Mutating a nanobody against nitrogen regulatory protein P-II

The target is nitrogen regulatory protein P-II from Alphaproteobacteria: MTDTGYRKIEILLDAPLVPRLVDIARQAGITGYTIFPTLGGAGQGGLWSEDLVAGADTKVLFWTVVSLDKAAALQDAVEPLLTAYGMVWVATAADVLRPGRF

The starting nanobody, numbered sequentially along its chain: QVQLVESGGGLVQAGGSLRLSCAASGRLFSIYAVGWFRQAQGKEREFVATIGWSSGRTYYTNSVKGRFTISRDDATNTVYLQMNSLKPEDTAIYYCAALDLSLSGRRSGKYGFDYWGQGTQVTVSS

Folding the sequences together gives this model.
């Protein structure tokens, strides 16, 4: 395992809240991310599924790989929102082949 | 525009109960969630509980789980916070706040809620 200055960040959140998370990420200097749909799952807020009638309960995964400085900035901005927005944050160390791109 | 009015605060003995109310009015069409936050003297405002406006999903900060219950009466557009087993540490100004999806991803303060009430004082004596 090589030492790395990067984090892979995954945030599970309600789909209608994505524009707010994207704005926060942009302010942290994060320009590259991917939004993955989810089929469904379970958490403290109950079950969710992509085929819910309201659609407001649909969750997505925000995925990005960023430098430590950007990861810290995003974490500081997102941390107060986690419980109030019902989001789940996971960050893991990442070993990237092209480090200058993050 | 949305207006939020809190009521139900007051002085109560430790171990007692209070129910806070937050009456919401105005353009509620795009409200996603309503929640309660609190600010003790000399401390930063902190999250207490939130309820999804349509979904009814609830989330609580750890220190209030099992003691506080957030609920909504959609006939009156009122959100309640039932606070049981109150402790002196619960003493604070309690604020109702709403998250409005019609507002863009611009910053809406530290907690990302767009509308705030004036607050109601809860004082728990030992």
């Amino acid at each position: 395992m090589t030492d790395t200055g990067y984090r892979k960040i995954e945030i599970l959140l309600d789909a209608p809240l994505v524009p707010r998370l994207v704005d926060i990420a942009r302010q942290a200097g994060i320009t590259g991310y991917t939004i993955f749909p989810t089929l469904g799952g379970a958490g403290q807020g109950g079950l969710w599924s992509e085929d819910l009638v309201a659609g407001a309960d649909t969750k997505v995964l925000f995925w990005t790989v960023v430098s430590l400085d950007k990861a810290a900035a995003l974490q500081d901005a997102v941390e107060p929102l986690l419980t109030a927005y019902g989001m789940v944050w996971v960050a893991t160390a990442a070993d990237v082949l092209r480090p200058g791109r993050f | 525009q949305v207006q939020l009015v809190e009521s139900g605060g007051g002085l109560v003995q430790a171990g007692g109960s209070l129910r806070l109310s937050c009456a919401a009015s105005g353009r509620l069409f795009s409200i996603y969630a309503v929640g309660w936050f609190r600010q003790a003297q000399g401390k930063e405002r902190e999250f207490v509980a939130t309820i999804g406006w349509s979904s009814g999903r609830t989330y609580y900060t750890n220190s209030v789980k099992g003691r506080f219950t957030i609920s909504r009466d959609d006939a009156t557009n009122t959100v309640y916070l039932q606070m049981n087993s109150l402790k002196p540490e619960d003493t604070a100004i309690y604020y109702c706040a709403a998250l409005d999806l019609s507002l863009s991803g611009r910053r809406s303060g530290k907690y990302g809620f767009d509308y705030w009430g004036q607050g109601t004082q809860v004082t728990v004596s030992s």

All structures and binding changes here are computational predictions, not experimental observations.

1. This variant changes the binder's Y to F at position 32, S to L at 55, L to F at 99 and G to D at 105. Predicted affinity falls sharply. In the parent, Y32 hydrogen-bonds to target D14, which phenylalanine cannot do, and L99 sits against target L17, R20 and Y85. The variant cannot be placed reliably on the target, so the cause is unclear.

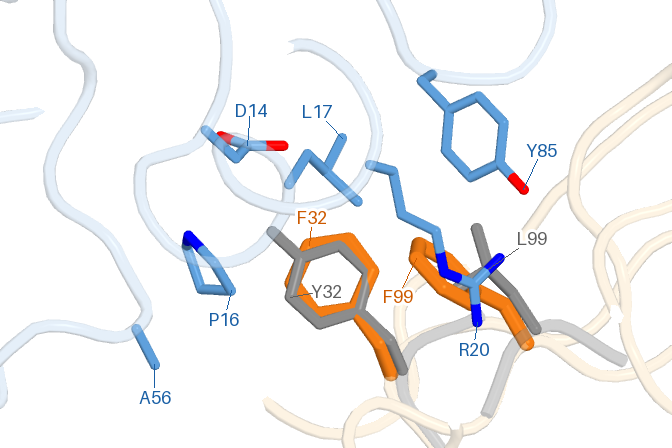
Y to F at 32 and L to F at 99 near target D14, L17, R20 and Y85, with old side chains gray, new ones orange and target residues blue. Each close-up shows one of several predicted models, with close polar atoms joined by dashes; only those that persist from model to model count as bonds in the text.

2. S to G at position 55, R to Q at 57 and G to D at 112 are predicted to weaken binding greatly. No dependable complex emerges. Glutamine lacks the charge behind binder R57's salt bridges to target D14 and D57, and aspartate may disturb G112's backbone hydrogen bonds to target R20 and Y85.

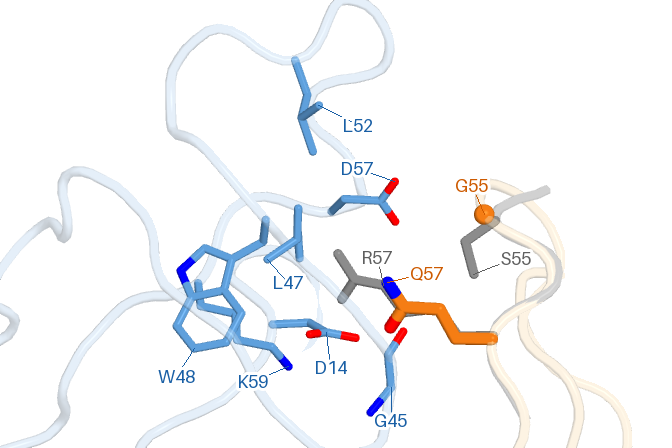
R to Q at 57 and S to G at 55, overlaid on the parent's pose near target D14 and D57.

3. With Y to E at position 59 and D to E at 114, the nanobody is predicted to bind far worse. Its placement is uncertain. It gives up the ring lying against target G45, T83 and G86, and the longer acid at 114 may fit the salt bridge to target R20 poorly.

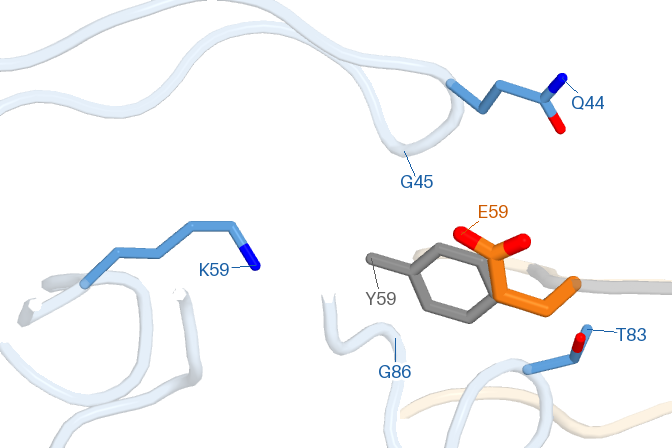
Y to E at 59, overlaid on the parent's pose near target G45, T83 and G86.

4. R to K at position 57, Y to I at 59 and F to E at 113 are predicted to impair binding severely. There is no trustworthy structure to inspect, but the parent's F113 rests against target A84 and Y85, where burying a carboxylate would probably be costly. Either other mutation could contribute.

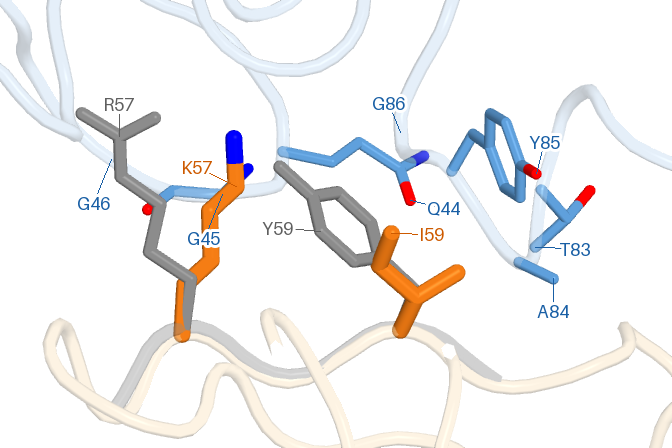
R to K at 57 and Y to I at 59, overlaid on the parent's pose near target G45 and T83.

5. A variant with Y to I at position 32 and R to T at 106 is expected to be a much weaker binder. Isoleucine cannot keep Y32's hydrogen bond to target D14, while R106 only grazes target D23 in the parent. Without a reliable complex, neither mutation can be blamed.

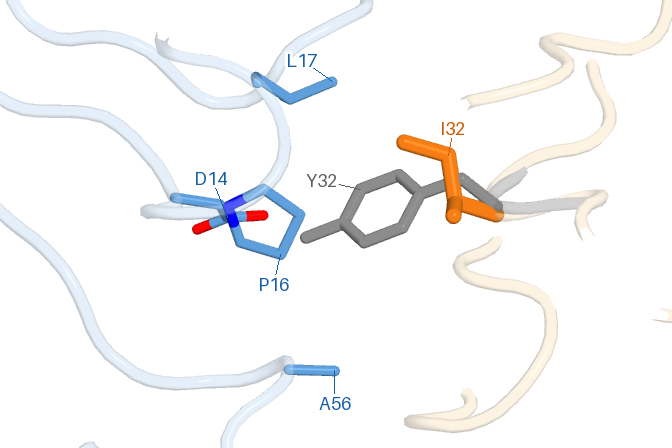
Y to I at 32, overlaid on the parent's pose near target D14, P16 and L17.

6. After R to H at position 57 and Y to N at 59, predicted affinity falls. H57 loses the salt bridges and merely brushes target G45. N59 and binder T50 gain hydrogen bonds to the backbone of target A84, which apparently do not repay the lost charge pairing and aromatic packing.

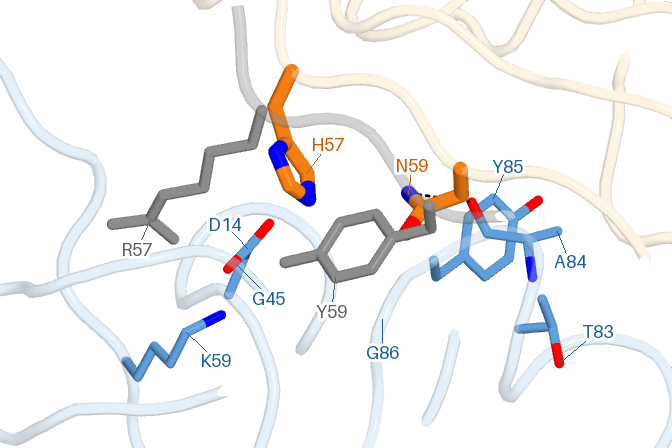
R to H at 57 and Y to N at 59, with target D14, G45 and A84.

7. A to M at position 33, G to Y at 105 and Y to F at 111 are predicted to strengthen binding. M33 reaches target Y85, where alanine has no steady contact, and Y105 meets target I24. F111 keeps the contact with target P80, and binder T50 gains a hydrogen bond to target A84's backbone. Added hydrophobic contact is a plausible reason, though no mutation is isolated. This becomes the parent.

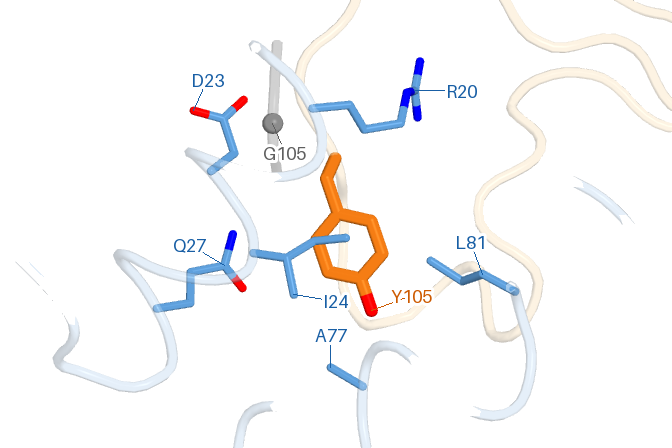
G to Y at 105 near target D23 and I24, with the old binder overlaid on the new pose.

8. Y to G at position 105, a reversion, and R to N at 107 are predicted to improve binding. The packing against target I24 disappears and N107 makes no steady contact. However, binder R106 gains a salt bridge to target D23, and R57 gains hydrogen bonds to the backbone of target G45 and L47. The benefit may be indirect, through loops settling differently. Both mutations carry forward, alongside M33 and F111.

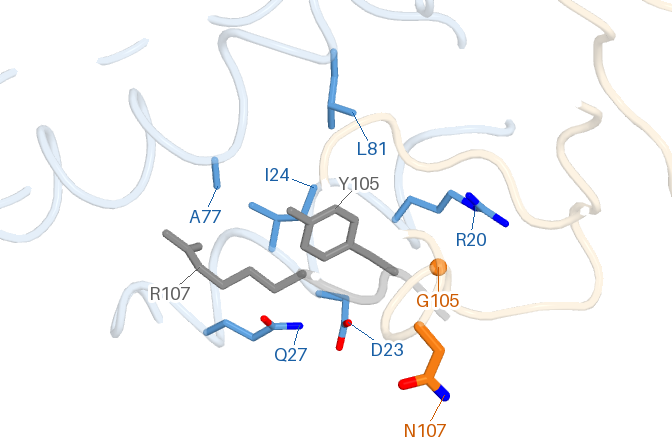
Y to G at 105 and R to N at 107, with target D23, I24 and Q27.

9. With S to D at position 54, S to L at 104 and D to Y at 114, predicted affinity falls steeply. The binding mode is unresolved. Both serines have little or no target contact in the parent, so losing D114's salt bridge to target R20 is the likeliest explanation.

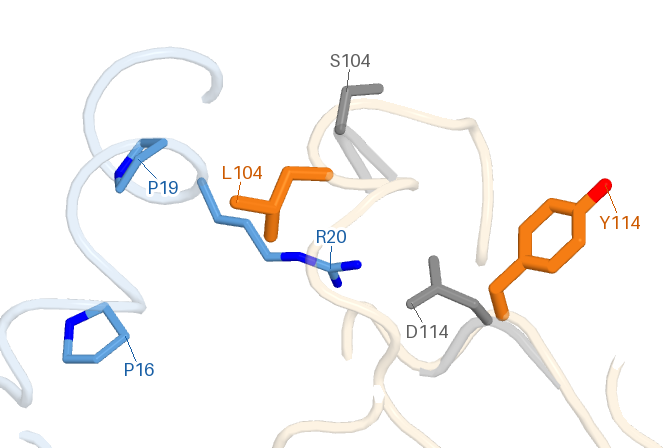
S to L at 104 and D to Y at 114, overlaid on the parent's pose near target P19 and R20.

10. S to Q at position 104 and R to H at 106 leave predicted affinity about unchanged. Q104 skims target P19 and R20, H106 loses the salt bridge to target D23, and binder K110 and F111 stop resting on target P80. These contacts appear dispensable here. The parent stays.

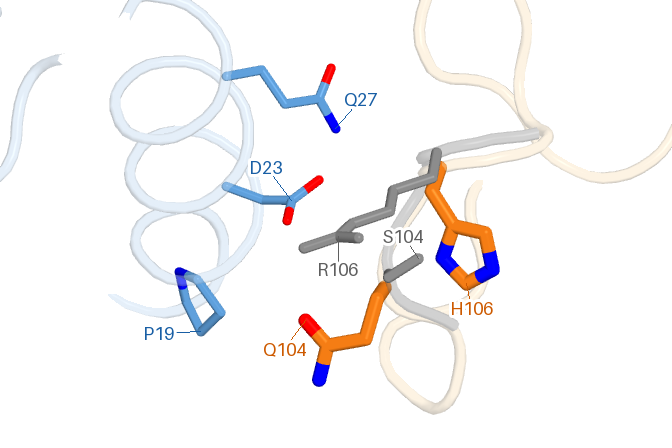
R to H at 106 and S to Q at 104, with target P19, D23 and Q27.

11. With S to D at position 30, Y to V at 32, G to I at 52 and L to I at 103, the nanobody is predicted to bind better. V32 gives up the hydrogen bond to target D14 and most contact with target P16 and L17. Meanwhile I52 settles against target D14 and L17, and M33 also reaches that leucine, so they may take over the patch the tyrosine vacates. D30 makes no steady contact, and I103 keeps a backbone hydrogen bond to target R20. All four mutations enter the parent.

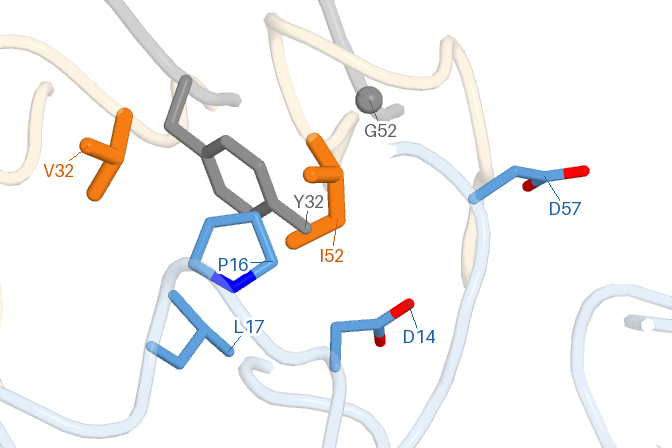
Y to V at 32 and G to I at 52, with target D14, P16 and L17.

12. V to K at position 32 and D to Y at 114 are predicted to weaken binding greatly. Neither new residue holds a target contact. Target R20 loses both its salt bridge and its hydrogen bond from binder S108, and S104 releases target D23, suggesting a wider loosening of CDR3.

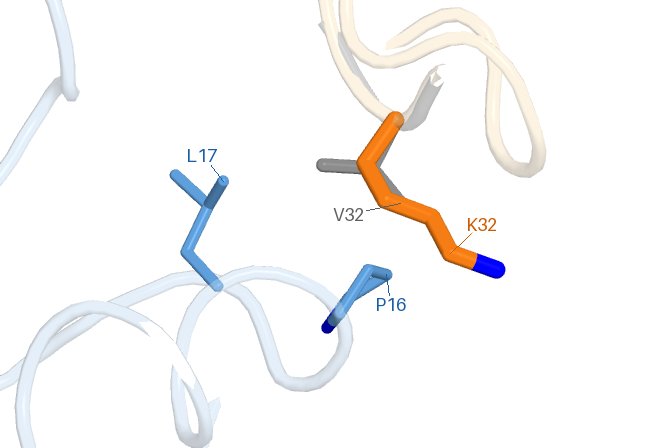
V to K at 32, with target P16 and L17.

13. Y to R at position 59 and F to L at 113 are predicted to impair binding. In this parent, Y59 hydrogen-bonds to target D14 and K59 and lies against target Q44, G45, Y85 and G86. Arginine keeps only the G86 contact, adding a hydrogen bond to target T83's backbone. L113 loses the packing against target Y85. New contacts elsewhere seem unable to replace the two rings.

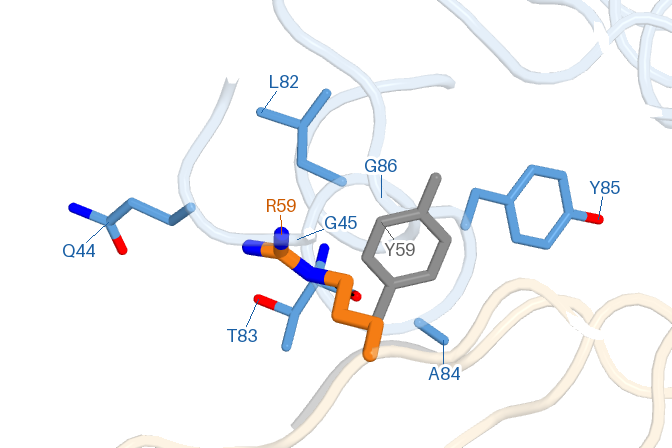
Y to R at 59, with target G45, T83 and G86.

14. Given S to N at position 55, S to T at 104 and F to R at 111, the variant is predicted to bind about as well as the parent, which is kept. N55 touches target D57 more lightly, and T104 rests against target D23 instead of hydrogen-bonding to it. Binder position 111 is peripheral before and after, which may explain why it accepts a charge.

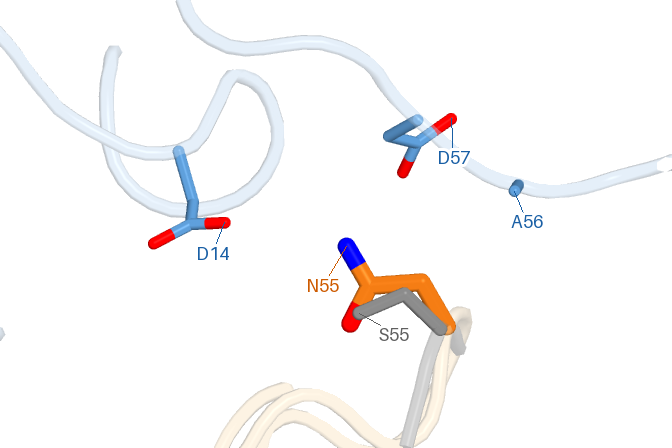
S to N at 55, with target D14, A56 and D57.

15. M to R at position 33, S to T at 54, Y to F at 59 and S to A at 104 make predicted affinity fall sharply. No reliable complex results. Arginine brings charge to where M33 meets target L17 and Y85, probably a poor match. The hydroxyls linking Y59 to target D14 and K59, and S104 to target D23, also vanish.

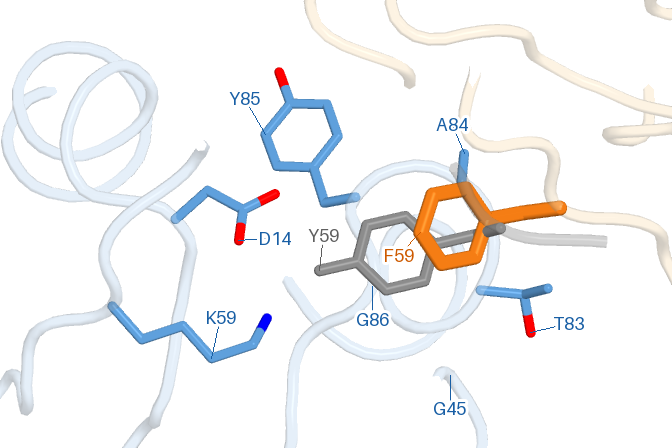
Y to F at 59, with target D14, K59 and Y85.

16. The variant with R to K at position 106, G to F at 112 and F to W at 113 is expected to be a far weaker binder. F112 gains contact with target L81 and keeps its backbone hydrogen bond to target Y85, but loses the one to target R20. W113 still meets target Y85, while K106 leaves target Q27 and S104 loses its bond to target D23. The added bulk may displace CDR3.

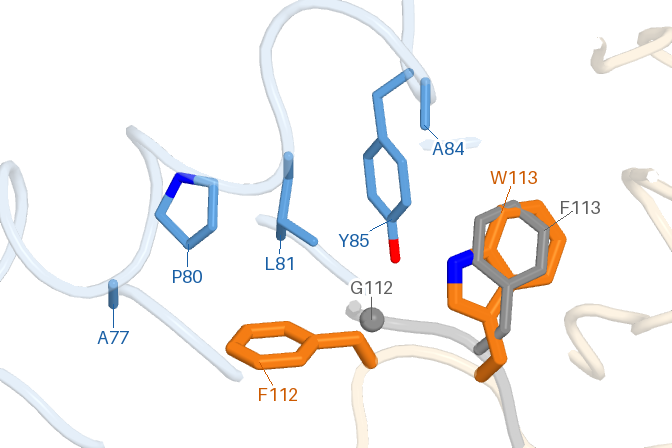
G to F at 112 and F to W at 113, with target L81, A84 and Y85.

17. L to W at position 99, G to D at 105, F to M at 113 and D to E at 114 are predicted to impair binding severely. The variant's position on the target is uncertain. Judging from the parent, tryptophan could crowd target R20 and Y85, and D105 could repel target D23, which hydrogen-bonds to G105's backbone.

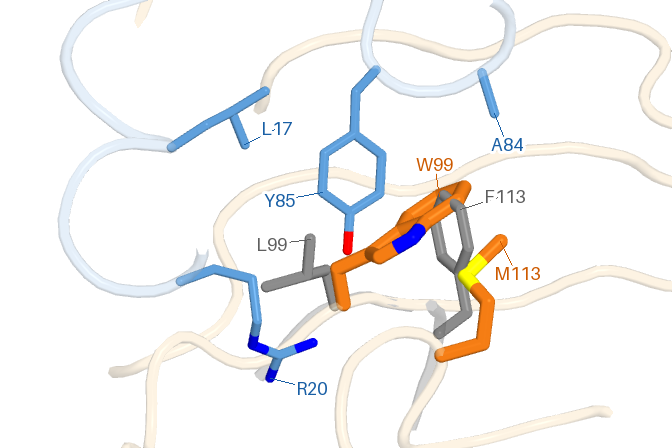
L to W at 99 and F to M at 113, overlaid on the parent's pose near target R20 and Y85.

18. With S to Y at position 108, F to Y at 113 and D to M at 114, the nanobody is predicted to bind much worse. No credible arrangement is found. The parent holds target R20 through S108's hydrogen bond and D114's salt bridge, so replacing both plausibly leaves that arginine short of polar partners.

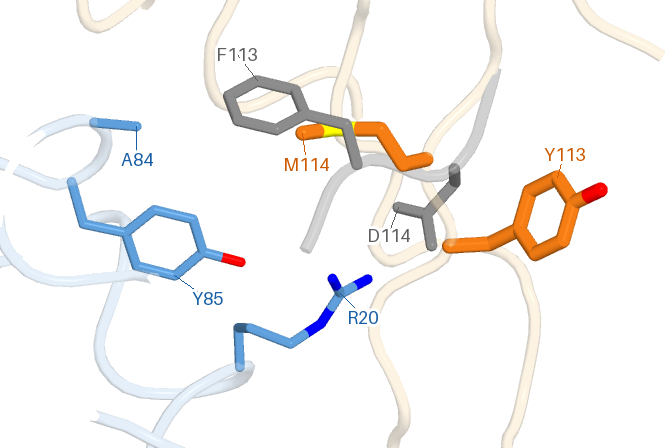
D to M at 114 and F to Y at 113, overlaid on the parent's pose near target R20 and Y85.

19. T to A at position 50, S to D at 55 and D to S at 114 are predicted to weaken binding greatly. The structure is too uncertain to separate the causes. Alanine lacks T50's hydroxyl for bonding to target A84, D55 could repel target D57, and serine cannot form the salt bridge to target R20.

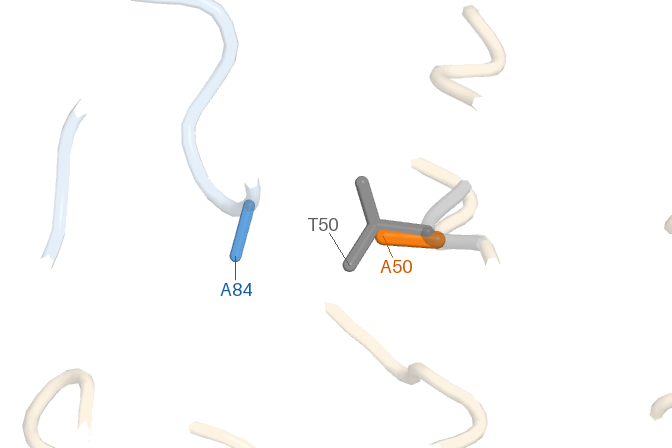
T to A at 50, overlaid on the parent's pose beside target A84.

The best design is variant 11, which has a confidently modelled interface and is predicted to bind far better than the start. It carries D30, V32, M33, I52, I103, N107 and F111: QVQLVESGGGLVQAGGSLRLSCAASGRLFDIVMVGWFRQAQGKEREFVATIIWSSGRTYYTNSVKGRFTISRDDATNTVYLQMNSLKPEDTAIYYCAALDLSISGRNSGKFGFDYWGQGTQVTVSS

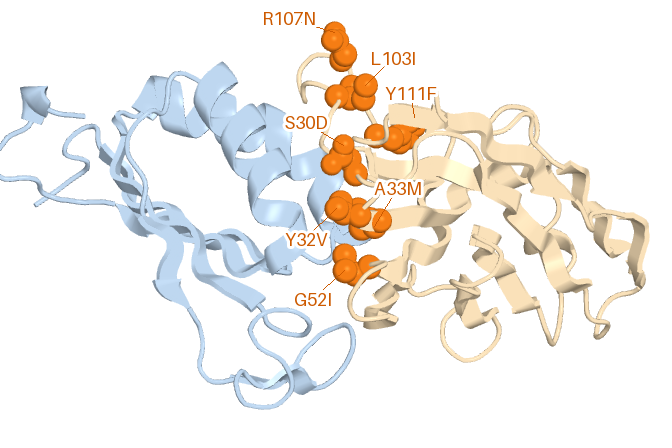
The final complex, with the target pale blue, the binder pale orange and side chains that differ from the start as orange spheres.

The predictions favor a binder that surrounds target R20 with polar partners: D114's carboxylate, S108, and the backbones of D100, I103 and G112. Every variant replacing D114, even with glutamate, or adding a side chain at 112 is predicted to bind far worse, although each carries other mutations too.

They also favor nonpolar side chains over target L17, A84 and Y85, supplied by binder M33, F47, I52, L99 and F113, with T50 adding a hydrogen bond. In CDR2, they favor arginine at 57 to pair with target D14 and D57, and tyrosine at 59 for both its ring and its hydroxyl.

Binder positions 104, 106 and 111 look tolerant of some substitutions, and valine serves at 32 in a design that also has I52. The changes to avoid, as far as combined mutations can show, are charge at 33 or 113, extra bulk at 99, 112 or 113, acids next to target D23 or D57, and any loss of binder R57, Y59 or D114.